A glutamate on a loop of Psychrosphaera acylphosphatase stood out at this binding site, because the starting nanobody engaged it with its framework as well as with a binding loop. Beside it, helices of the target presented a hydrophobic patch bordered by polar side chains. All the structures and binding outcomes described here were computed predictions, and none was measured in the lab.

Target sequence: MKTYKYIVTGKVQGVWFRKNTKQIATQLGMTGYANNLVTGQVKVMATGTDEQHKELKAFLHVGSENAEVQTVDTEEMPQTSFEDFTTG

Starting nanobody: QVQLVETGGGLVQAGGSLRLSCAASGSISSLRLMGWFRQAPGKEREFVATITSIADITYYADSVKGRFTISRDNGKNMVYLQMHSLKPEDTAIYYCAAGTSFRARYPSEYKYWGQGTQVTVSS

Here is the predicted structure of the unmutated complex.
């Protein structure tokens, strides 16, 4: 189990990106959150297996139907326990 | 290897409805998208709709939003395209396609293709 921070840049707010990220992460069995930043980016913190992170990262590079993802900046974080996957 | 087989095409009057089906077989566990493209005579293949294998997230071309609905069955090896309010402009060969990426809109992202099923919409 590892925790990664993903900073998603692009047209990613107001387009259901966080909702779809939660749906994917929950179905994969991951915990964490997807939150809007004041910069217009979305911050994703996720804890899961390497295989789960591979799938989540693949989704984050594309996003929701109306999203336009430019970059996904990935950073490994100290392992953190979350109870579920939330949005904010 | 993945095999895709389309059914459900036909002739329908404008304003009518059709439901297309695509059955997938073979090594389907690596698929991330299954969906539909269409090609009218003399035109490029164009994206219609696709659905993710995880969480059933849907993507639609602007031209079909509100009229077409893509869905999967519980087994995740069948994909359906329910088409309502059909127009003559929807006349095309409809191809089922499947890919291993989440990029929905480009044919080059889809590794596997069906043989196609004809949809003809009369005015």
């Amino acid at each position: 189990m590892k925790t990664y921070k993903y900073i998603v840049t692009g047209k990613v707010q107001g387009v259901w990106f966080r909702k779809n990220t939660k749906q994917i992460a929950t179905q994969l069995g991951m915990t964490g959150y997807a939150n809007n930043l004041v910069t217009g980016q979305v911050k994703v913190m996720a804890t899961g297996t390497d295989e789960q992170h591979k799938e989540l990262k693949a989704f984050l590079h594309v996003g929701s139907e109306n999203a336009e993802v430019q970059t996904v900046d990935t950073e490994e974080m100290p392992q953190t326990s979350f109870e579920d996957f939330t949005t904010g | 290897q993945v095999q895709l087989v389309e059914t459900g095409g036909g002739l329908v009057q404008a304003g009518g409805s059709l439901r297309l089906s695509c059955a997938a077989s073979g090594s389907i566990s690596s698929l991330r998208l299954m969906g539909w493209f269409r090609q009218a005579p003399g035109k490029e293949r164009e994206f219609v709709a696709t659905i993710t294998s995880i969480a059933d997230i849907t993507y639609y071309a602007d031209s079909v939003k509100g009229r077409f609905t893509i869905s999967r069955d519980n087994g995740k090896n069948m994909v359906y395209l329910q088409m309502h309010s059909l127009k003559p402009e929807d006349t095309a060969i409809y191809y089922c396609a499947a890919g291993t990426s989440f990029r929905a809109r480009y044919p080059s992202e889809y590794k596997y293709w069906g043989q196609g099923t004809q949809v003809t919409v009369s005015s």

Residues are numbered sequentially along each chain, not by an antibody scheme.

In the binder's CDR2, I54, A55 and I57 lay against target residues N20, Q23, I24 and Q27, with I57 also reaching target F59. From CDR3, F102 rested on target A58, F59 and V62, and R103 on V62. Binder R32, in CDR1, formed a salt bridge with target E55. The loop glutamate, target E65, met the binder's Y59 side chain, the backbone of framework residue Y60 and the charge of framework residue K65.

Each trial mutated the template, meaning the best design so far, and was compared with it.

## Trial 1: I54V+F102M

I54V+F102M gave a far poorer predicted binder. In the template, binder I54 touched target I24 and Q27, while F102 covered target A58, F59 and V62. The variant could not be placed reliably on the target. Shortening one side chain and swapping a flat ring for a flexible one may have loosened the packing on both helices.

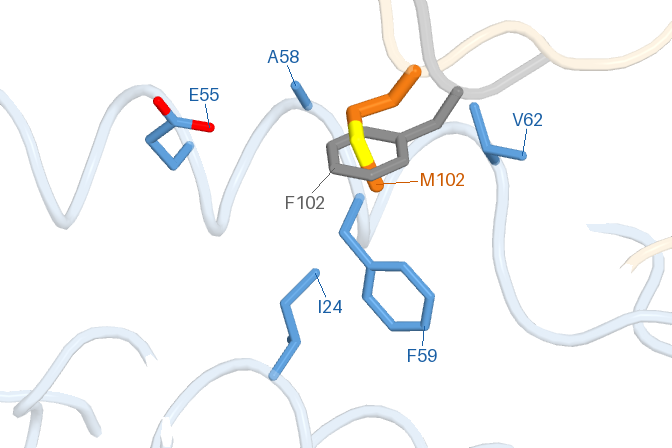
F102M near target I24, A58, F59 and V62, with the old side chain in gray, the new one in orange and target residues in blue. These views use one predicted model apiece and draw its polar contacts as dashes; the text follows the consensus of the predictions, so the two can differ.

## Trial 2: A55M+R105Y

With A55M+R105Y, the nanobody was a much poorer predicted binder. Binder A55 had sat against target Q23 and I24, whereas R105 only grazed target E65. No dependable complex emerged, perhaps because methionine needed more room than alanine's methyl group had occupied.

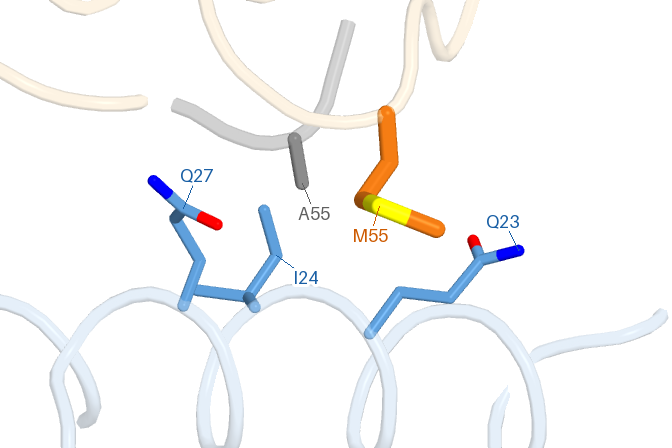
A55M beside target Q23, I24 and Q27.

## Trial 3: R103L+R105E

R103L+R105E made a poorer predicted binder, and one that docked differently. Binder R103 had leaned on target V62, but L103 lay against target Q23 and I24. E105 kept no consistent contact, where arginine had brushed target E65. Removing positive charges and adding a negative one near that glutamate may have disfavored the original orientation.

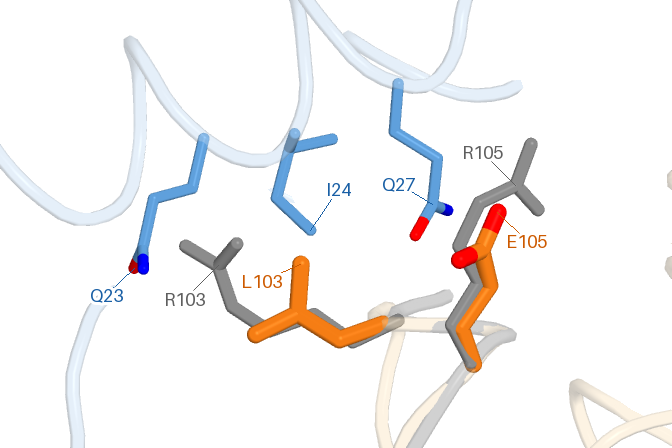
R103L+R105E with target Q23, I24 and Q27, the old binder overlaid on the new pose.

## Trial 4: A55L+Y59W+R103S

The triple mutation A55L+Y59W+R103S produced a far poorer predicted binder, with no trustworthy pose. Binder Y59 had hydrogen-bonded to the backbone of target G63 and lain along S64 and E65. Tryptophan is broader and lacks the tyrosine hydroxyl, so it may have fitted that loop badly. Leucine could also have crowded target Q23 and I24, and serine may have fallen short of target V62.

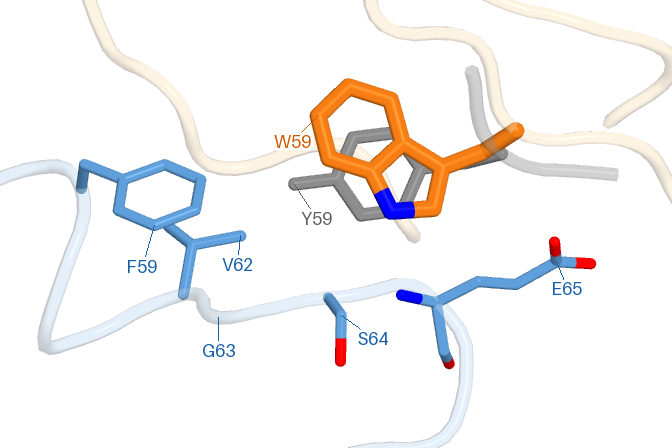
Y59W by the target's G63, S64 and E65.

## Trial 5: A55V+Y59W

A55V+Y59W was also a much poorer predicted binder, and its placement was uncertain. Binder R103 stayed this time, so losing it was not necessary for such a drop. Branched valine against target Q23 and I24, tryptophan against the target loop, or both could have been responsible.

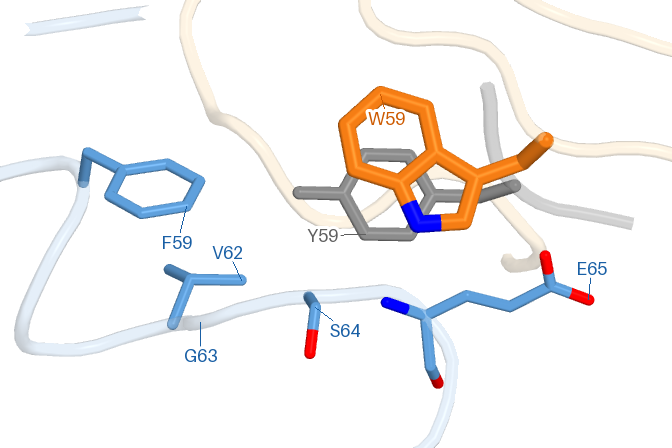
Y59W with target F59 and the stretch from V62 to E65.

## Trial 6: A55G+F102L+R103F

A far poorer predicted binder came from A55G+F102L+R103F. The mutations removed the binder's methyl group at target Q23 and I24, took away its ring at target A58, F59 and V62, and put a new ring where arginine had touched V62. With no reliable structure to inspect, their effects could not be separated.

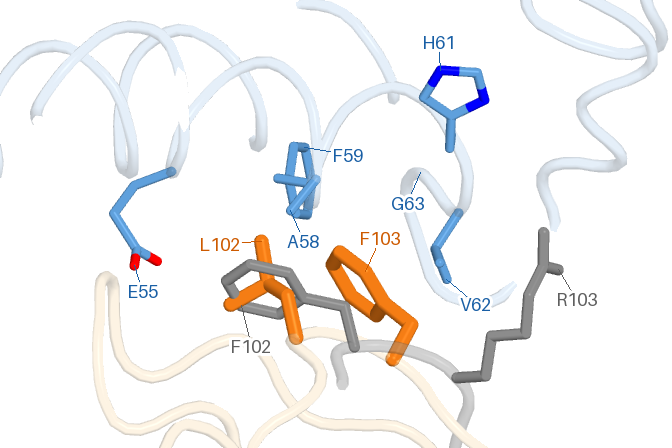
F102L+R103F near target A58, F59 and V62, the variant overlaid on the template's pose.

## Trial 7: I54P+T58R

I54P+T58R left the nanobody a much poorer predicted binder, without a convincing pose. Binder I54 had pressed on target I24 and Q27, while T58 scarcely reached target E65. Arginine might seem a good partner for that glutamate, but proline restricts the backbone and may have bent CDR2 away from the helix.

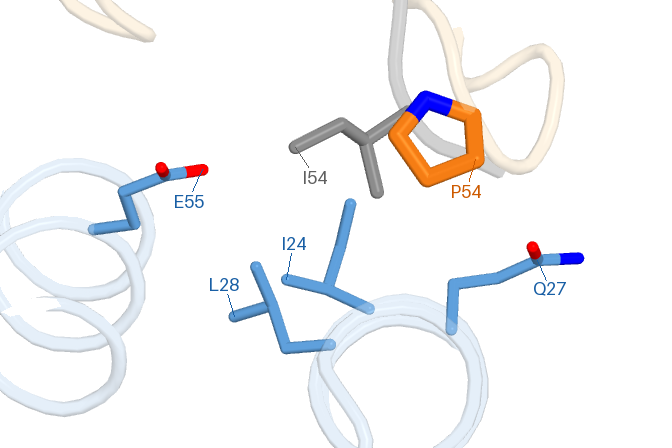
I54P near target I24, Q27 and L28.

## Trial 8: A55Q+I57L

The A55Q+I57L variant was a far poorer predicted binder, and its docking was unresolved. Binder I57 had fitted among target N20, I24 and F59, next to A55 on target Q23 and I24. Leucine branches farther from the backbone than isoleucine, and glutamine is much longer than alanine, so either could have spoiled a close fit.

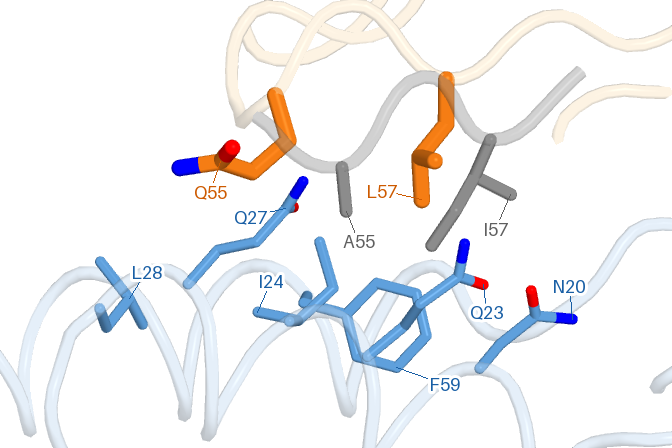
A55Q+I57L facing target N20, Q23, I24 and F59.

## Trial 9: I57V+A104P+Y106K

I57V+A104P+Y106K yielded a better predicted binder and became the template. The shorter V57 kept target N20 and I24 but lost F59. Binder P104 settled on target V62, where alanine had made no lasting contact, and position 106 had no steady partner before or after.

The neighbors shifted too. Binder T52 and F102 gained contact with target I24, while I54 left target Q27 and F102 left target V62. Proline may have helped by stiffening CDR3 and adding a nonpolar contact, though its contribution was not isolated.

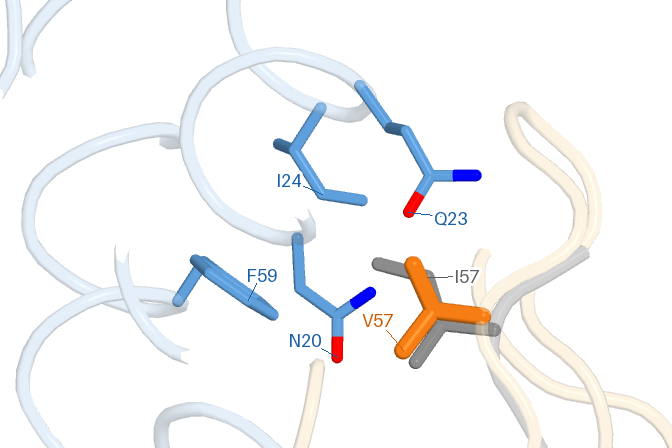
I57V among target N20, Q23, I24 and F59.

## Trial 10: A55K+V57L

On the new template, A55K+V57L gave a much poorer predicted binder that could not be positioned with confidence. Binder A55 had touched target Q23 and I24, and V57 had touched target N20 and I24. Both replacements were larger, suggesting that this part of CDR2 had little spare room.

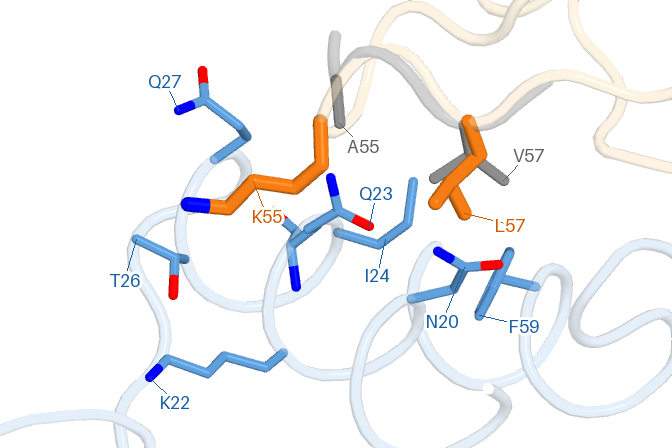
A55K+V57L near target N20, Q23, I24 and Q27, the variant superimposed on the template's pose.

## Trial 11: R32N+I54R+T58Y

R32N+I54R+T58Y resulted in a far poorer predicted binder with no credible pose. Short, neutral asparagine could not reproduce binder R32's salt bridge to target E55. I54, which by now rested on target L28, became a charged residue at a hydrophobic contact. Either change could have hurt, as could the added ring at binder position 58, on the fringe of target E65.

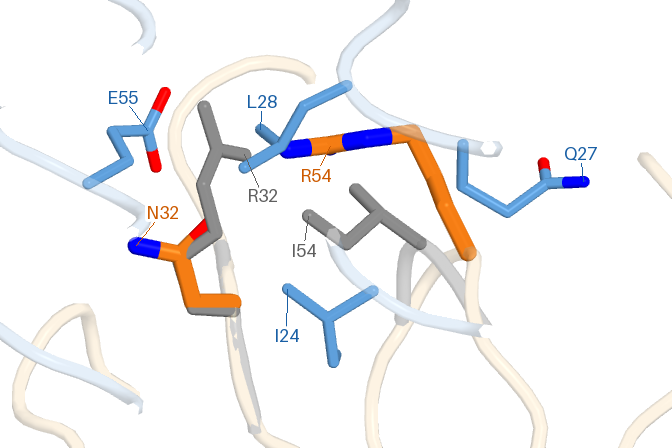
R32N+I54R with target I24, Q27, L28 and E55, the variant placed in the template's pose.

## Trial 12: T52I+D56W+F102P

Introducing T52I+D56W+F102P made a much poorer predicted binder, whose contacts could not be established. In the template, binder F102 spanned target I24, E55, A58 and F59, T52 touched target I24, and D56 had no regular partner. Proline probably could not cover the surface that the ring had, although the extra bulk in CDR2 may also have mattered.

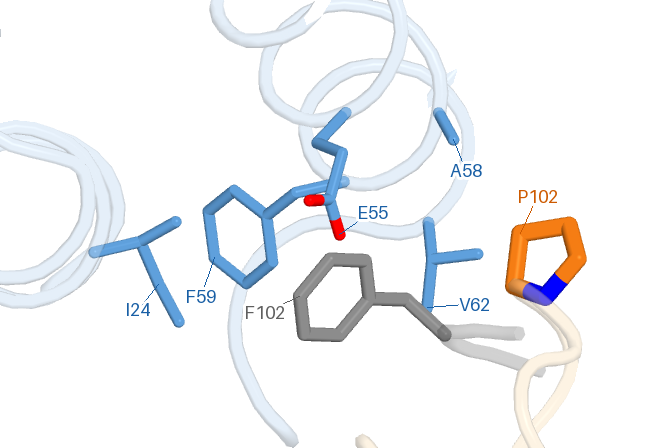
F102P by target I24, E55, A58 and F59, the variant overlaid on the template's pose.

## Trial 13: T52V+I54P

T52V+I54P proved a far poorer predicted binder and lacked a reliable pose. Binder T52 had met target I24, and I54 had met target L28. Valine preserved threonine's shape but removed its hydroxyl. Proline at 54 had also accompanied the drop in trial 7, which made a distorted CDR2 a plausible explanation.

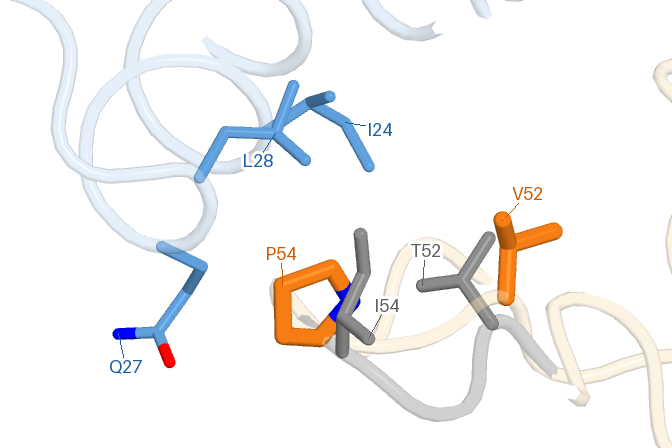
T52V+I54P beside target I24, Q27 and L28, the variant superimposed on the template's pose.

## Trial 14: S53T+D56N

With S53T+D56N, the nanobody became a better predicted binder, and both mutations were carried forward. Neither binder position touched the target consistently before or after, and neighboring T52 lost its contact with target I24. The contacts therefore did not explain the gain. An added methyl group or a removed negative charge might have altered the preferred shape of CDR2.

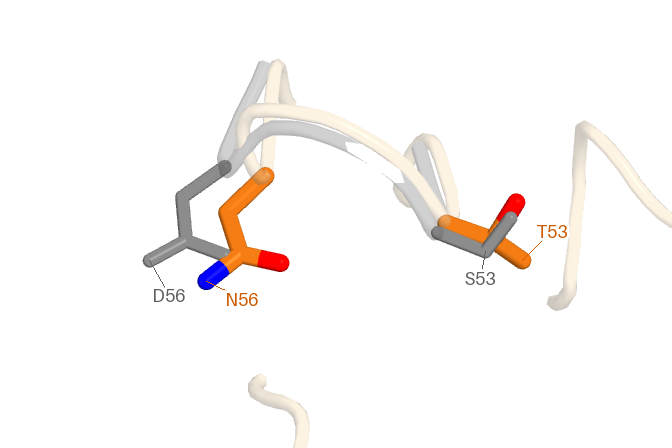
S53T+D56N, with no target residue near enough to be drawn.

## Trial 15: R32E+T58D

R32E+T58D turned the updated template into a much poorer predicted binder with no settled pose. Binder R32 had paired with target E55, and T58 had lain just within reach of target E65. Each mutation thus placed an acid near another acid, so charge repulsion and the lost salt bridge were likely causes.

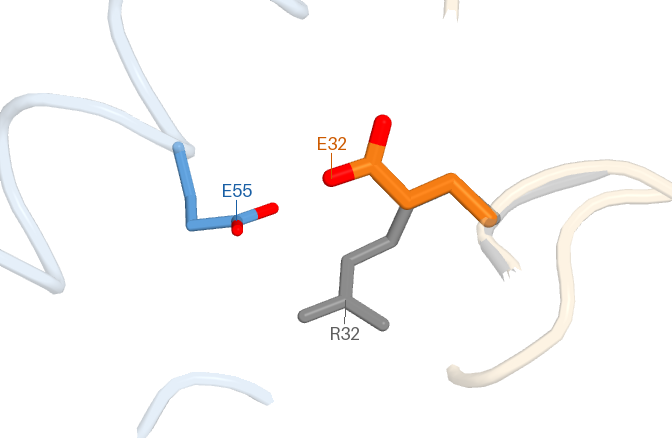
R32E opposite target E55, the variant placed in the template's pose.

## Trial 16: R32Y+Y59D+R105D

The outcome of R32Y+Y59D+R105D was a far poorer predicted binder, again without a dependable complex. Each replaced binder residue had made a polar contact: R32 its salt bridge to target E55, Y59 a hydrogen bond to the target backbone at G63, and R105, in this template, one to the backbone at E65. The new aspartates may also have been repelled by the acidic loop.

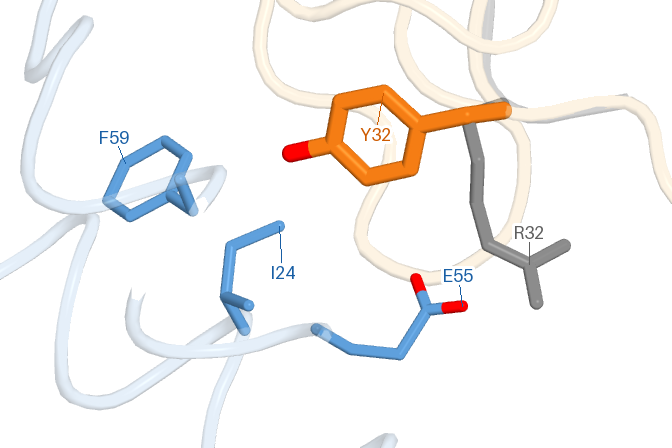
R32Y near target I24, E55 and F59, the variant overlaid on the template's pose.

## Trial 17: Y59S+F102W

Y59S+F102W was a much poorer predicted binder, and no clear docking was found. Serine kept a hydroxyl but probably could not reach target G63 or cover S64 and E65 as binder Y59 had. Tryptophan kept position 102 aromatic but may have been too large for the space at target A58 and F59.

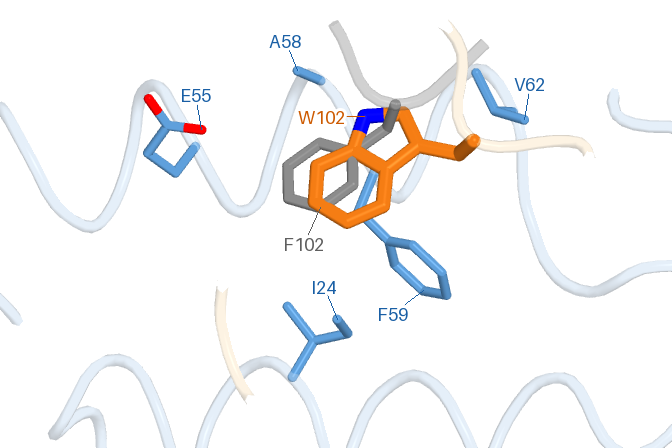
F102W next to target E55, A58, F59 and V62.

## Trial 18: R32H+A55L

R32H+A55L led to a far poorer predicted binder of uncertain orientation. Histidine, shorter than arginine and mostly uncharged at neutral pH, was an unlikely salt bridge partner for target E55. Binder A55 had nestled against target Q23, I24 and Q27, where leucine may not have fitted.

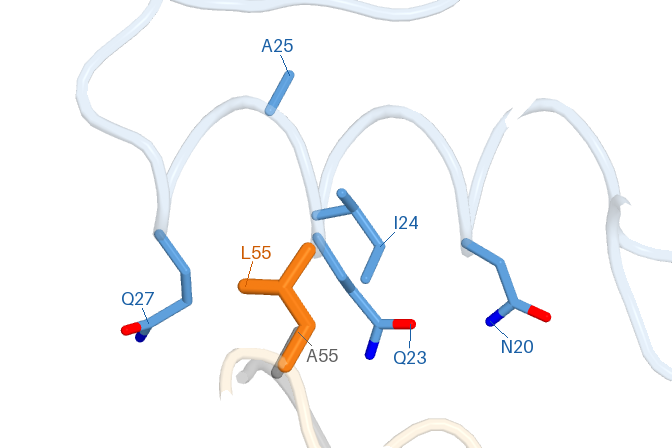
A55L against target Q23, I24 and Q27, the variant superimposed on the template's pose.

## Trial 19: A55G+F102Y

A55G+F102Y gave a better predicted binder and became the template. Where binder A55 had made packing contacts with target Q23, I24 and Q27, G55 hydrogen-bonded to both glutamines through its backbone. Y102 kept the ring on target A58 and F59, regained V62 and added a hydrogen bond to E55. Binder V57 also picked up target Q23 and F59.

Losing the methyl group may have let CDR2 approach the helix more closely, while tyrosine suited a hydrophobic patch with an acid at its edge. A55G had also been part of the large drop in trial 6, with other partners and an earlier template, so glycine alone did not guarantee a gain.

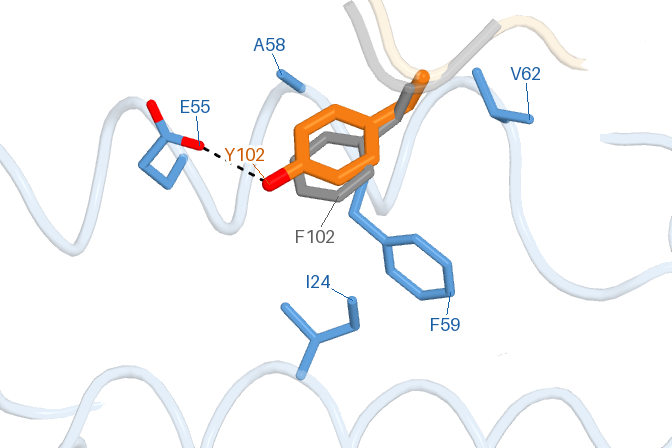
F102Y with target I24, E55, A58, F59 and V62.

## The resulting design

The best design came from trial 19 and carried S53T+A55G+D56N+I57V+F102Y+A104P+Y106K. It was a far better predicted binder than the starting nanobody, and its interface was modelled with confidence.

Final sequence: QVQLVETGGGLVQAGGSLRLSCAASGSISSLRLMGWFRQAPGKEREFVATITTIGNVTYYADSVKGRFTISRDNGKNMVYLQMHSLKPEDTAIYYCAAGTSYRPRKPSEYKYWGQGTQVTVSS

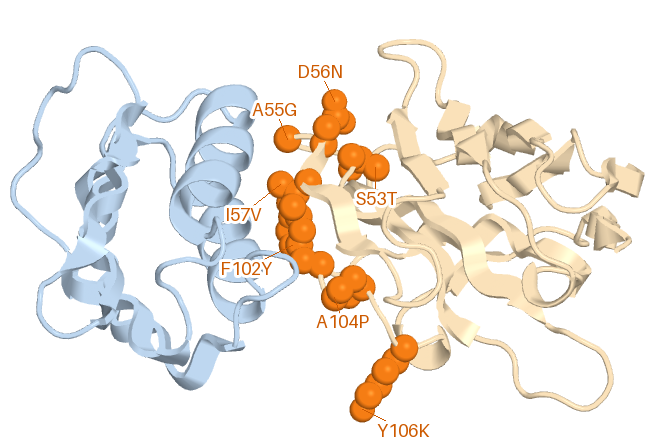
The whole final complex, with the target in pale blue, the binder in pale orange and side chains that differ from the start as orange spheres.

## What this target wants

Because every trial combined mutations, the preferences at single positions remained inferences. On the target's N20 to L28 helix, the predictions favored a compact CDR2: isoleucine at binder position 54 against target Q27 and L28, glycine at 55 offering its backbone to the glutamines, and valine at 57 against target N20, Q23, I24 and F59. On the other helix, they favored tyrosine at binder position 102, covering target A58, F59 and V62 and sharing E55 with the binder's R32. At the target loop, the favored designs kept binder Y59 on G63, S64 and E65, with the backbone of binder Y60 bonded to E65.

The predictions disfavored every variant that had a residue larger than alanine at binder position 55, leucine at 57, anything but phenylalanine or tyrosine at 102, or a replacement for R32, T52, I54, T58 or Y59. New acids near target E55 or E65 fared badly as well. Overall, they favored modest hydrophobic side chains and a six-membered aromatic ring over the central patch, with hydrogen bond donors and a positive charge facing its rim.